Scientist: The target is a DUF5329 domain-containing protein from Pseudomonadota, and the site is a largely helical surface with an adjoining loop. The binder is a nanobody, numbered sequentially rather than by an antibody scheme.

Target: MKRTLSTILFSLACGLSAAAPAPAPVRAEIDALLARLQASGCQFNRNGTWHSAADARNHLLRKLDYLEDKGKVQSTEQFIALAASGSSSSGKPYKVRCGAQVEAVDSAAWLGSELAAIRAGKRG

Starting nanobody: EVQLVESGGGLVQPGRSLTLSCAASGFLKSFPFVGWYRQAPGKQRELVAAIALDFTSYADSVKGRFTISRDNAKNSIYLQMNSLRPEDTALYYCAAQESNFTRRYWGQGTQVTVSS

A model of the two together, with the target as the first chain:
Amino acid sequence: MKRTLSTILFSLACGLSAAAPAPAPVRAEIDALLARLQASGCQFNRNGTWHSAADARNHLLRKLDYLEDKGKVQSTEQFIALAASGSSSSGKPYKVRCGAQVEAVDSAAWLGSELAAIRAGKRG
Amino acid sequence: EVQLVESGGGLVQPGRSLTLSCAASGFLKSFPFVGWYRQAPGKQRELVAAIALDFTSYADSVKGRFTISRDNAKNSIYLQMNSLRPEDTALYYCAAQESNFTRRYWGQGTQVTVSS
């Protein structure tokens, strides 16, 4: 009886490129984070140099493109950890300061606080 | 709002350890940012350690010696202080905040004195 030419759904097991854009909900969170960063007026330290919020946003956008090419943006937390953690050469975390504060906070922690705020607003 | 009450301060000798605790009066889980600050005589209040979501931050002067943790089930924030030095002498404050741009809530502080 000839009727089960079905459709074995062959998953194409060709391992194509590992590159993947961030999932749409993750990309929306990253865009919101970068908008808050730009609007903050804070300064961002990379390797001893303080950058404007606009320069920091542009830097993080370039890191996002790089990480997406590697398929490494599957969550917003992963983006923060990989893009904002610190210099691989010095091992020192990147820092954020806002206003005339003497002590800076790690950039990843600053962004983590903003991410929690974004999620609380979306859930309300 | 939240009320924060620190405990565990005291007089200790250099090189010893001390654990600070901070009890919160509400759902600590509602505060993604929690931290410990300190103010030494004649100095500005400074951030010592913070947790924001899954990320931690430490002042350079305490990194490797101090550890912040939180236990949302116990509504508590902790600071483990190892290898204490005289320059760690300060009034230590617990803090909680909903985001970087909202009001920060503070405890009354607990004194840590490190001296021979």
């Amino acid at each position: 009886m000839k009727r089960t030419l079905s459709t074995i759904l062959f998953s194409l097991a060709c391992g194509l490129s590992a590159a993947a854009p961030a999932p749409a909900p993750v990309r929306a969170e990253i865009d919101a984070l970068l908008a808050r960063l730009q609007a903050s007026g804070c300064q961002f330290n990379r390797n001893g140099t303080w950058h404007s919020a606009a320069d920091a946003r542009n830097h993080l956008l370039r890191k996002l493109d790089y990480l997406e090419d590697k398929g490494k943006v599957q969550s917003t937390e992963q983006f923060i950890a990989l893009a904002a953690s610190g210099s691989s050469s010095s091992g020192k975390p990147y820092k954020v300061r806002c206003g005339a504060q003497v002590e800076a906070v790690d950039s990843a922690a600053w962004l983590g606080s903003e991410l929690a705020a974004i999620r609380a607003g979306k859930r309300g | 709002e939240v009320q924060l009450v620190e405990s565990g301060g005291g007089l200790v000798q250099p090189g010893r350890s001390l654990t600070l605790s901070c009890a919160a009066s509400g759902f600590l889980k509602s505060f993604p940012f929690v931290g410990w600050y300190r103010q030494a005589p004649g100095k500005q209040r400074e951030l010592v350690a913070a947790i924001a979501l899954d990320f931690t931050s430490y002042a350079d002067s305490v990194k490797g010696r101090f550890t912040i943790s939180r236990d949302n089930a116990k509504n508590s924030i902790y600071l483990q202080m190892n290898s204490l030095r005289p320059e760690d002498t300060a009034l230590y404050y617990c803090a909680a905040q909903e985001s970087n741009f909202t009001r920060r809530y503070w405890g009354q502080g607990t004194q840590v004195t490190v001296s021979s």

Colleague: All the structures and binding effects here are computed, and would need experiments to confirm them.

Scientist: Call the best design so far the template. How does the N100S candidate compare with our starting one?

Colleague: It is predicted to bind far more weakly. In CDR3, Asn100 hydrogen-bonds to the target's Trp110 backbone and to Glu114. Serine is probably too short to bridge them, and no reliable binding pose emerges.

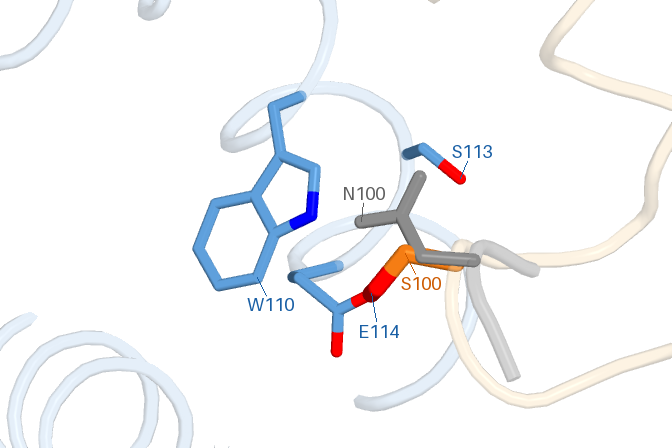
N100S, with the old side chain in gray, the new in orange, and target Trp110, Ser113 and Glu114 in blue. Dashes in these pictures mark polar contacts in a single prediction; the discussion ignores those that don't recur across predictions.

Scientist: Is binding worse or better with T56A?

Colleague: Far worse, as modelled. Thr56 in CDR2 only grazes target Asp106 and Ala109, so its contacts don't explain why the alanine version cannot be confidently placed.

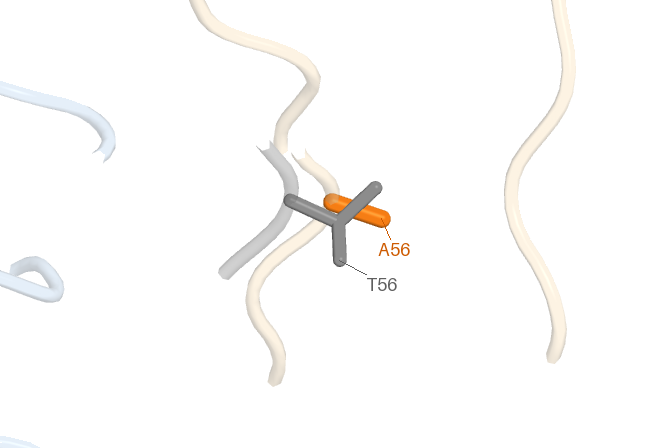
T56A, overlaid on the template's pose.

Scientist: P32N with L53V: keep or toss?

Colleague: Toss; predicted binding falls sharply, leaving no dependable pose. Pro32 in CDR1 rests on target Ala116, and Leu53 in CDR2 covers target Gly112, Leu115 and Ala116. A polar asparagine or shorter valine could spoil that nonpolar fit, but their effects can't be separated.

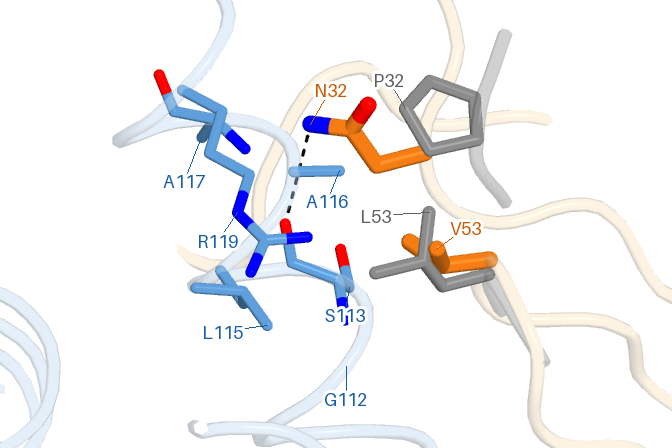
P32N and L53V, with target residues including Gly112, Leu115 and Ala116.

Scientist: Would F31K hurt binding?

Colleague: No, it is expected to help, and it enters the template. Neither phenylalanine nor lysine at this CDR1 position touches the target steadily, so contacts leave the gain unexplained.

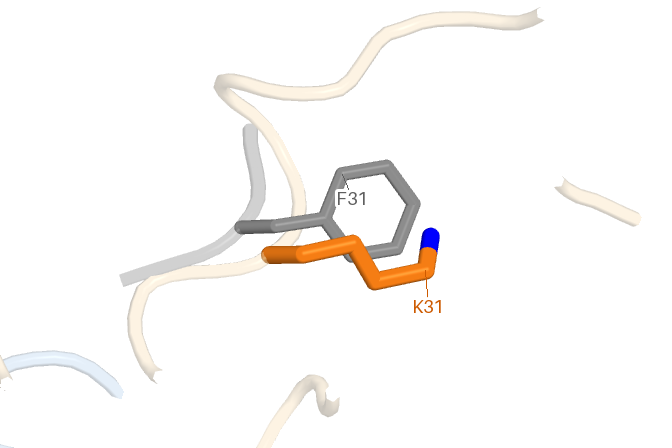
The F31K substitution.

Scientist: Is T56K predicted to strengthen or weaken binding?

Colleague: To weaken it, so the template stands. Lysine adds length and positive charge, yet brushes target Asp106 and Ala109 just as lightly as threonine, offering no clear cause.

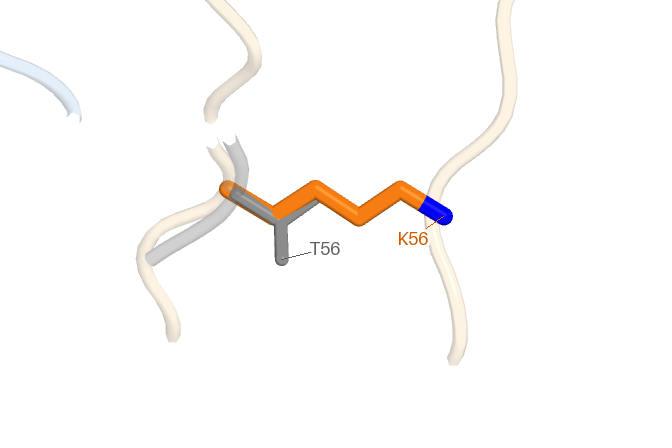
The T56K substitution.

Scientist: How does T56K together with T102S compare with the template?

Colleague: The pair is predicted to bind more tightly, and both carry forward. Since T56K alone hurts, T102S in CDR3 seems responsible, although neither residue there makes steady contact. Binder Phe101 gains packing on target Cys42, while framework Tyr37 loses target Glu103. Removing threonine's methyl group may let the loop settle differently.

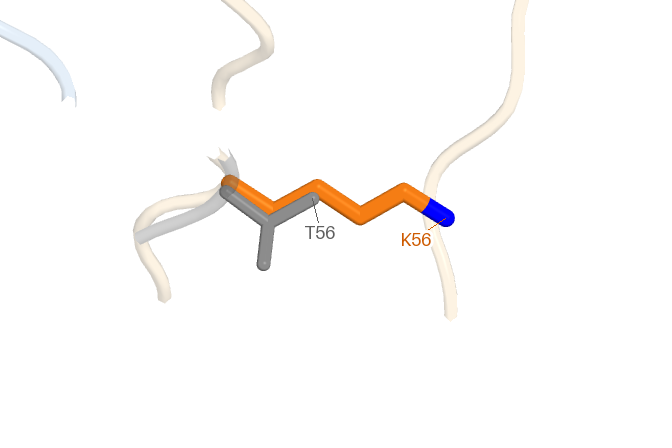
T56K in the candidate that also carries T102S.

Scientist: Worse or better with A52N plus S57Y?

Colleague: Far worse, by prediction. In CDR2, Ala52 nestles against target Ala109, Gly112 and Ser113, and Ser57 hydrogen-bonds to target Asp106 through both its backbone and side chain. The replacements bond to Ser113 and Asp106 respectively, but the backbone bond goes and the binder shifts, losing packing at its Pro32, Leu47 and Leu53. Extra bulk at either position may be the cause.

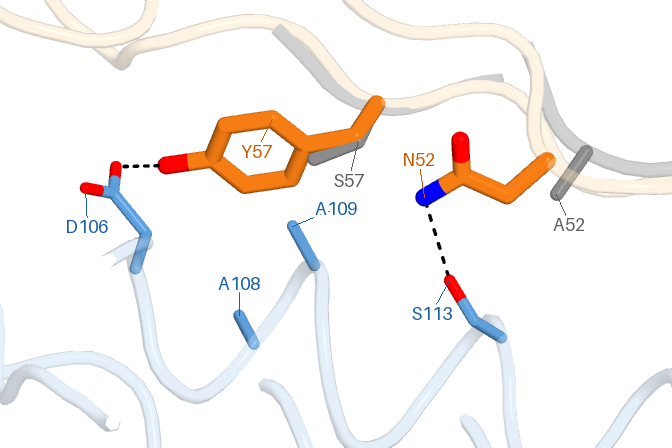
A52N and S57Y near target Asp106, Ala108, Ala109 and Ser113, with the template overlaid on the new pose.

Scientist: Keep or toss E98N?

Colleague: Toss; computed binding worsens greatly. Glu98 in CDR3 forms a salt bridge with target Lys122, whereas asparagine makes no lasting contact. Binder Asn100 also loses its hold on target Trp110, suggesting that the shorter side chain unsettles the loop.

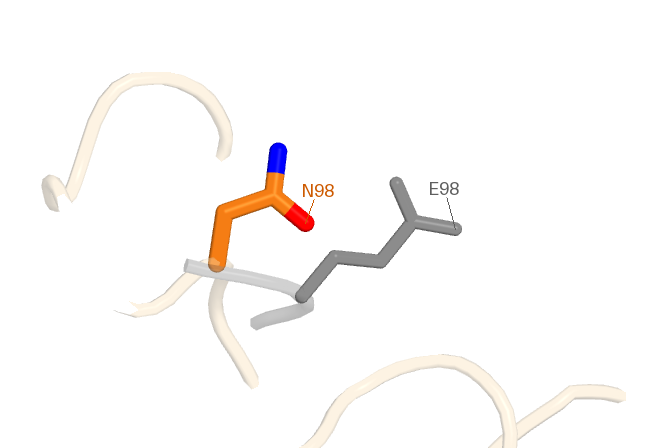
E98N, with the template overlaid on the new pose.

Scientist: Would N100R hurt?

Colleague: Yes, it's predicted to hurt badly. Arginine still lies against target Trp110, and its backbone bonds to target Ser113, but asparagine's hydrogen bonds disappear. Neighboring Phe101 loses target Cys42, Cys98 and Trp110. The long side chain apparently can't substitute for a compact amide.

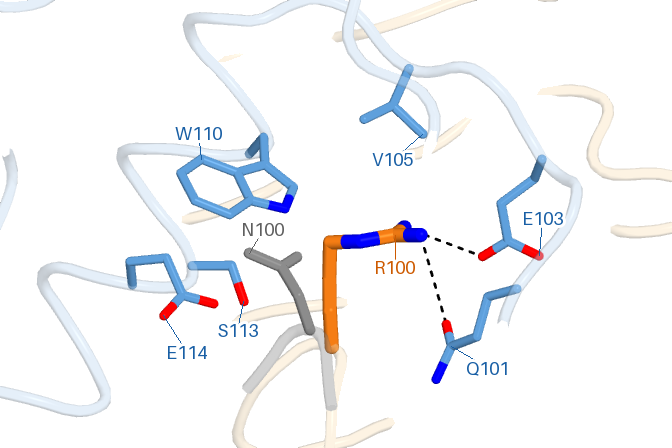
N100R, with target residues including Trp110, Ser113 and Glu114.

Scientist: Should L53I with F101R strengthen or weaken binding?

Colleague: They are predicted to weaken it greatly, with no convincing pose. Leu53 loses its usual shape beside target Gly112, Leu115 and Ala116, while a charged chain replaces the ring packed against target Ser40, Cys42, Cys98 and Trp110. Either change could be responsible.

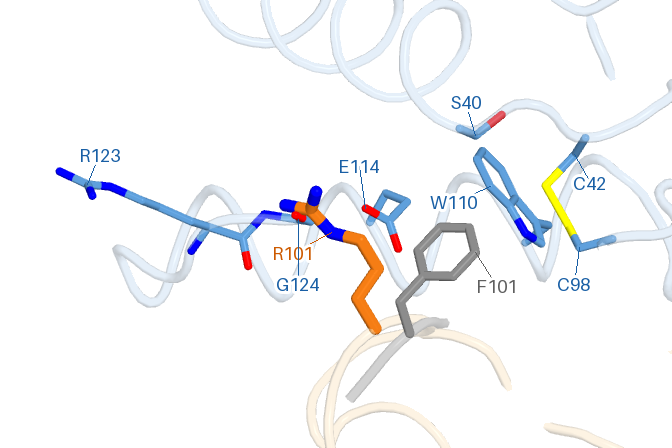
F101R overlaid on the template's pose, near target Ser40, Cys42, Cys98 and Trp110.

Scientist: How does the A52I candidate compare?

Colleague: Its modelled binding is far weaker, and its placement uncertain. Alanine's methyl group sits against target Ala109, Gly112 and Ser113, where the helix probably leaves no room for branched isoleucine.

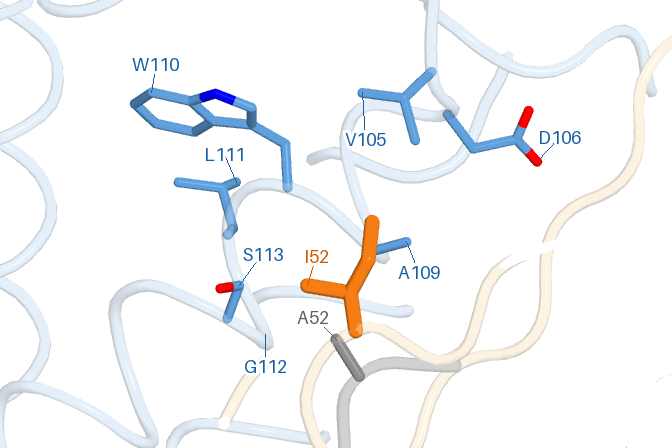
A52I overlaid on the template's pose, near target Ala109, Gly112 and Ser113.

Scientist: Is binding worse or better with E98Q?

Colleague: Far better, by prediction, so this becomes the template. Glutamine gives up the salt bridge to target Lys122 and only skims target Ser113 and Ala117. Binder Phe101 gains target Glu114, and binder Asp54 no longer sits near the like-charged target Glu77. However, binder Pro32 and Ala52 lose some packing, and framework Lys63 approaches target Lys95. Given E98N, keeping glutamate's length while dropping its charge may be what helps.

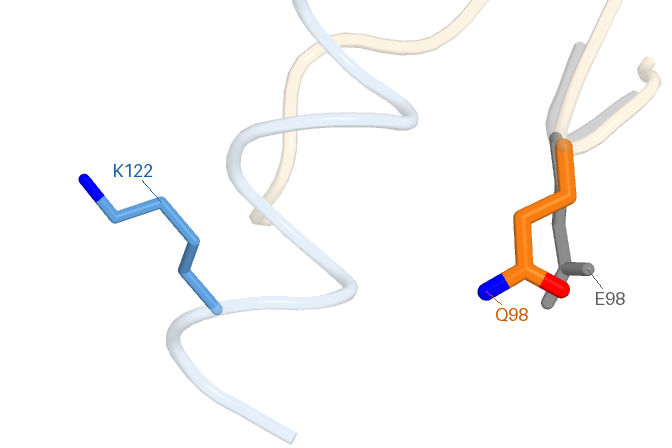
E98Q, with target Lys122.

Scientist: N100R on this template: keep or toss?

Colleague: Toss; predicted binding worsens. Arginine forms a salt bridge with target Glu103 and stays against Trp110, but that seemingly doesn't repay the lost hydrogen bonds to target Trp110, Ser113 and Glu114.

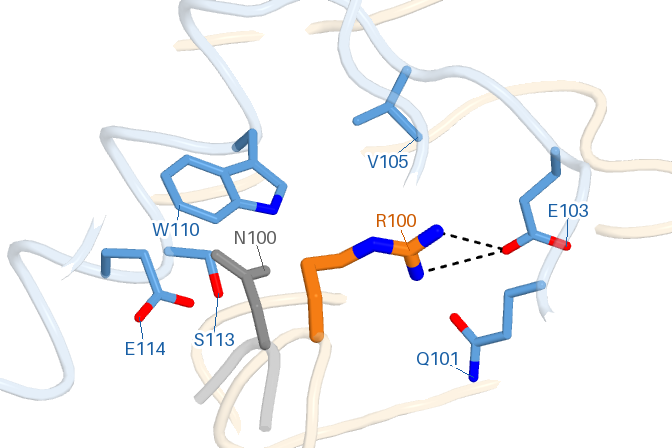
N100R, with target residues including Glu103, Trp110 and Glu114.

Scientist: Would S57R hurt?

Colleague: Yes, it is expected to hurt severely, and no trustworthy pose remains. Arginine might seem suited to the target's acidic Asp106, but it probably can't fit where serine makes its close hydrogen bonds.

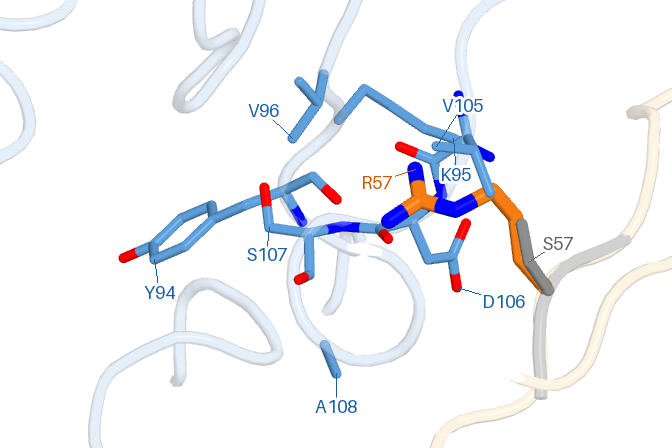
S57R overlaid on the template's pose, near target Lys95, Val105 and Asp106.

Scientist: Do A52I and N100R together strengthen or weaken binding?

Colleague: They are predicted to weaken it greatly, leaving the complex ill-defined. Each already hurts alone. Together they presumably crowd target Gly112 and Ser113 while removing the binder's Asn100 hydrogen bonds.

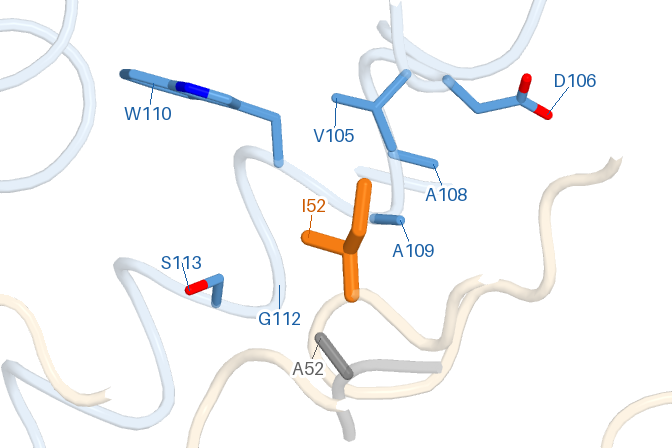
A52I from the paired substitution, overlaid on the template's pose near target Ala109, Gly112 and Ser113.

Scientist: How does S57L compare with the template?

Colleague: It is predicted to bind far more weakly. Lacking a hydroxyl, leucine loses the bonds to target Asp106 and leans on Ala108 and Ala109 instead. The binder shifts and makes some new contacts, but its Leu47 leaves target Val105 and its Ala52 leaves target Gly112 and Ser113. Serine appears to anchor the pose.

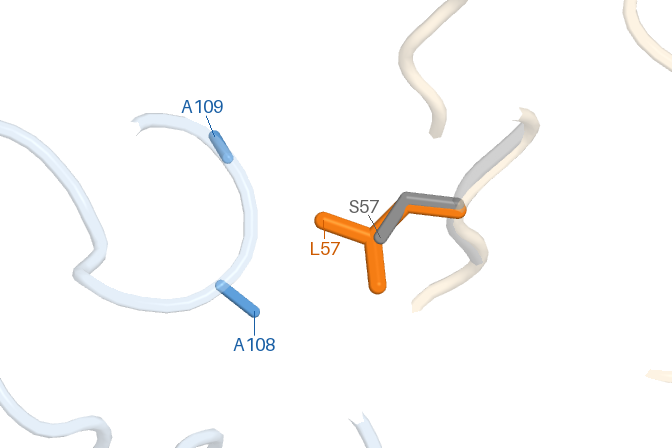
S57L near target Ala108 and Ala109, with the template overlaid on the new pose.

Scientist: Worse or better with L53F?

Colleague: Far worse, as computed. Phenylalanine keeps target Gly112 but trades Leu115 and Ala116 for Glu77. Although binder Pro32 and Ala52 regain some packing, the flat ring seems to fit this nonpolar patch less well than leucine.

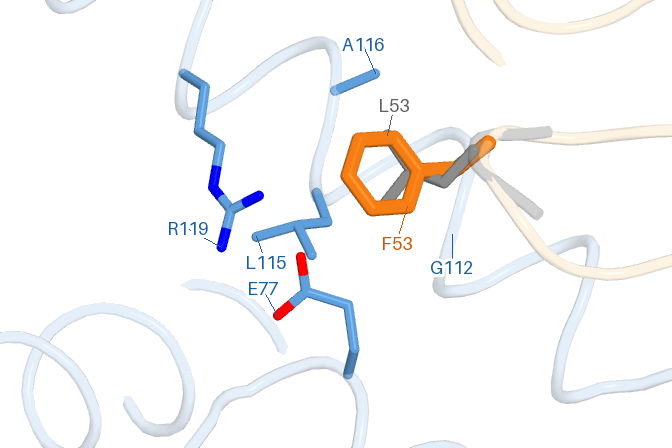
L53F, with target Glu77, Gly112, Leu115, Ala116 and Arg119.

Scientist: Which candidate ranks highest overall?

Colleague: The one carrying F31K, T56K, E98Q and T102S. It is predicted to bind far better than the start, with a confidently modelled interface.

Its sequence: EVQLVESGGGLVQPGRSLTLSCAASGFLKSKPFVGWYRQAPGKQRELVAAIALDFKSYADSVKGRFTISRDNAKNSIYLQMNSLRPEDTALYYCAAQQSNFSRRYWGQGTQVTVSS

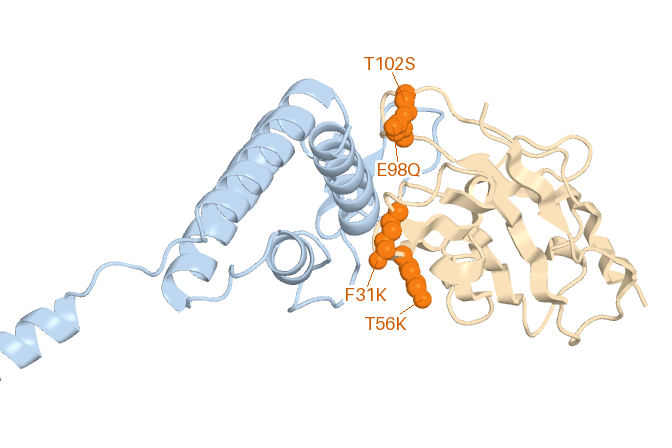
The whole complex, with the target pale blue, the binder pale orange and the substituted side chains as orange spheres.

Scientist: So what does this target want from a binder?

Colleague: The predictions favor a close fit to its helical surface, secured by short polar side chains. In CDR2, that means tiny Ala52 against target Gly112 and Ser113, aliphatic Leu53 against target Leu115 and Ala116, and the Ser57 hydroxyl at target Asp106. Binder Phe55, never varied, spans a patch including target Ile80, Ala81 and Ala108. In CDR3, they favor the Asn100 amide bonding around target Trp110 and Glu114, with aromatic Phe101 alongside, though that ring is never changed alone.

The predicted gains come from positions with little direct contact in this design: lysine at 31, glutamine at 98 and, in the company of Lys56, serine at 102. The predictions argue against bulk at 52 or 57, a ring at 53, alanine at 56, asparagine at 98, and serine or arginine at 100, even when the exchange offers a new salt bridge.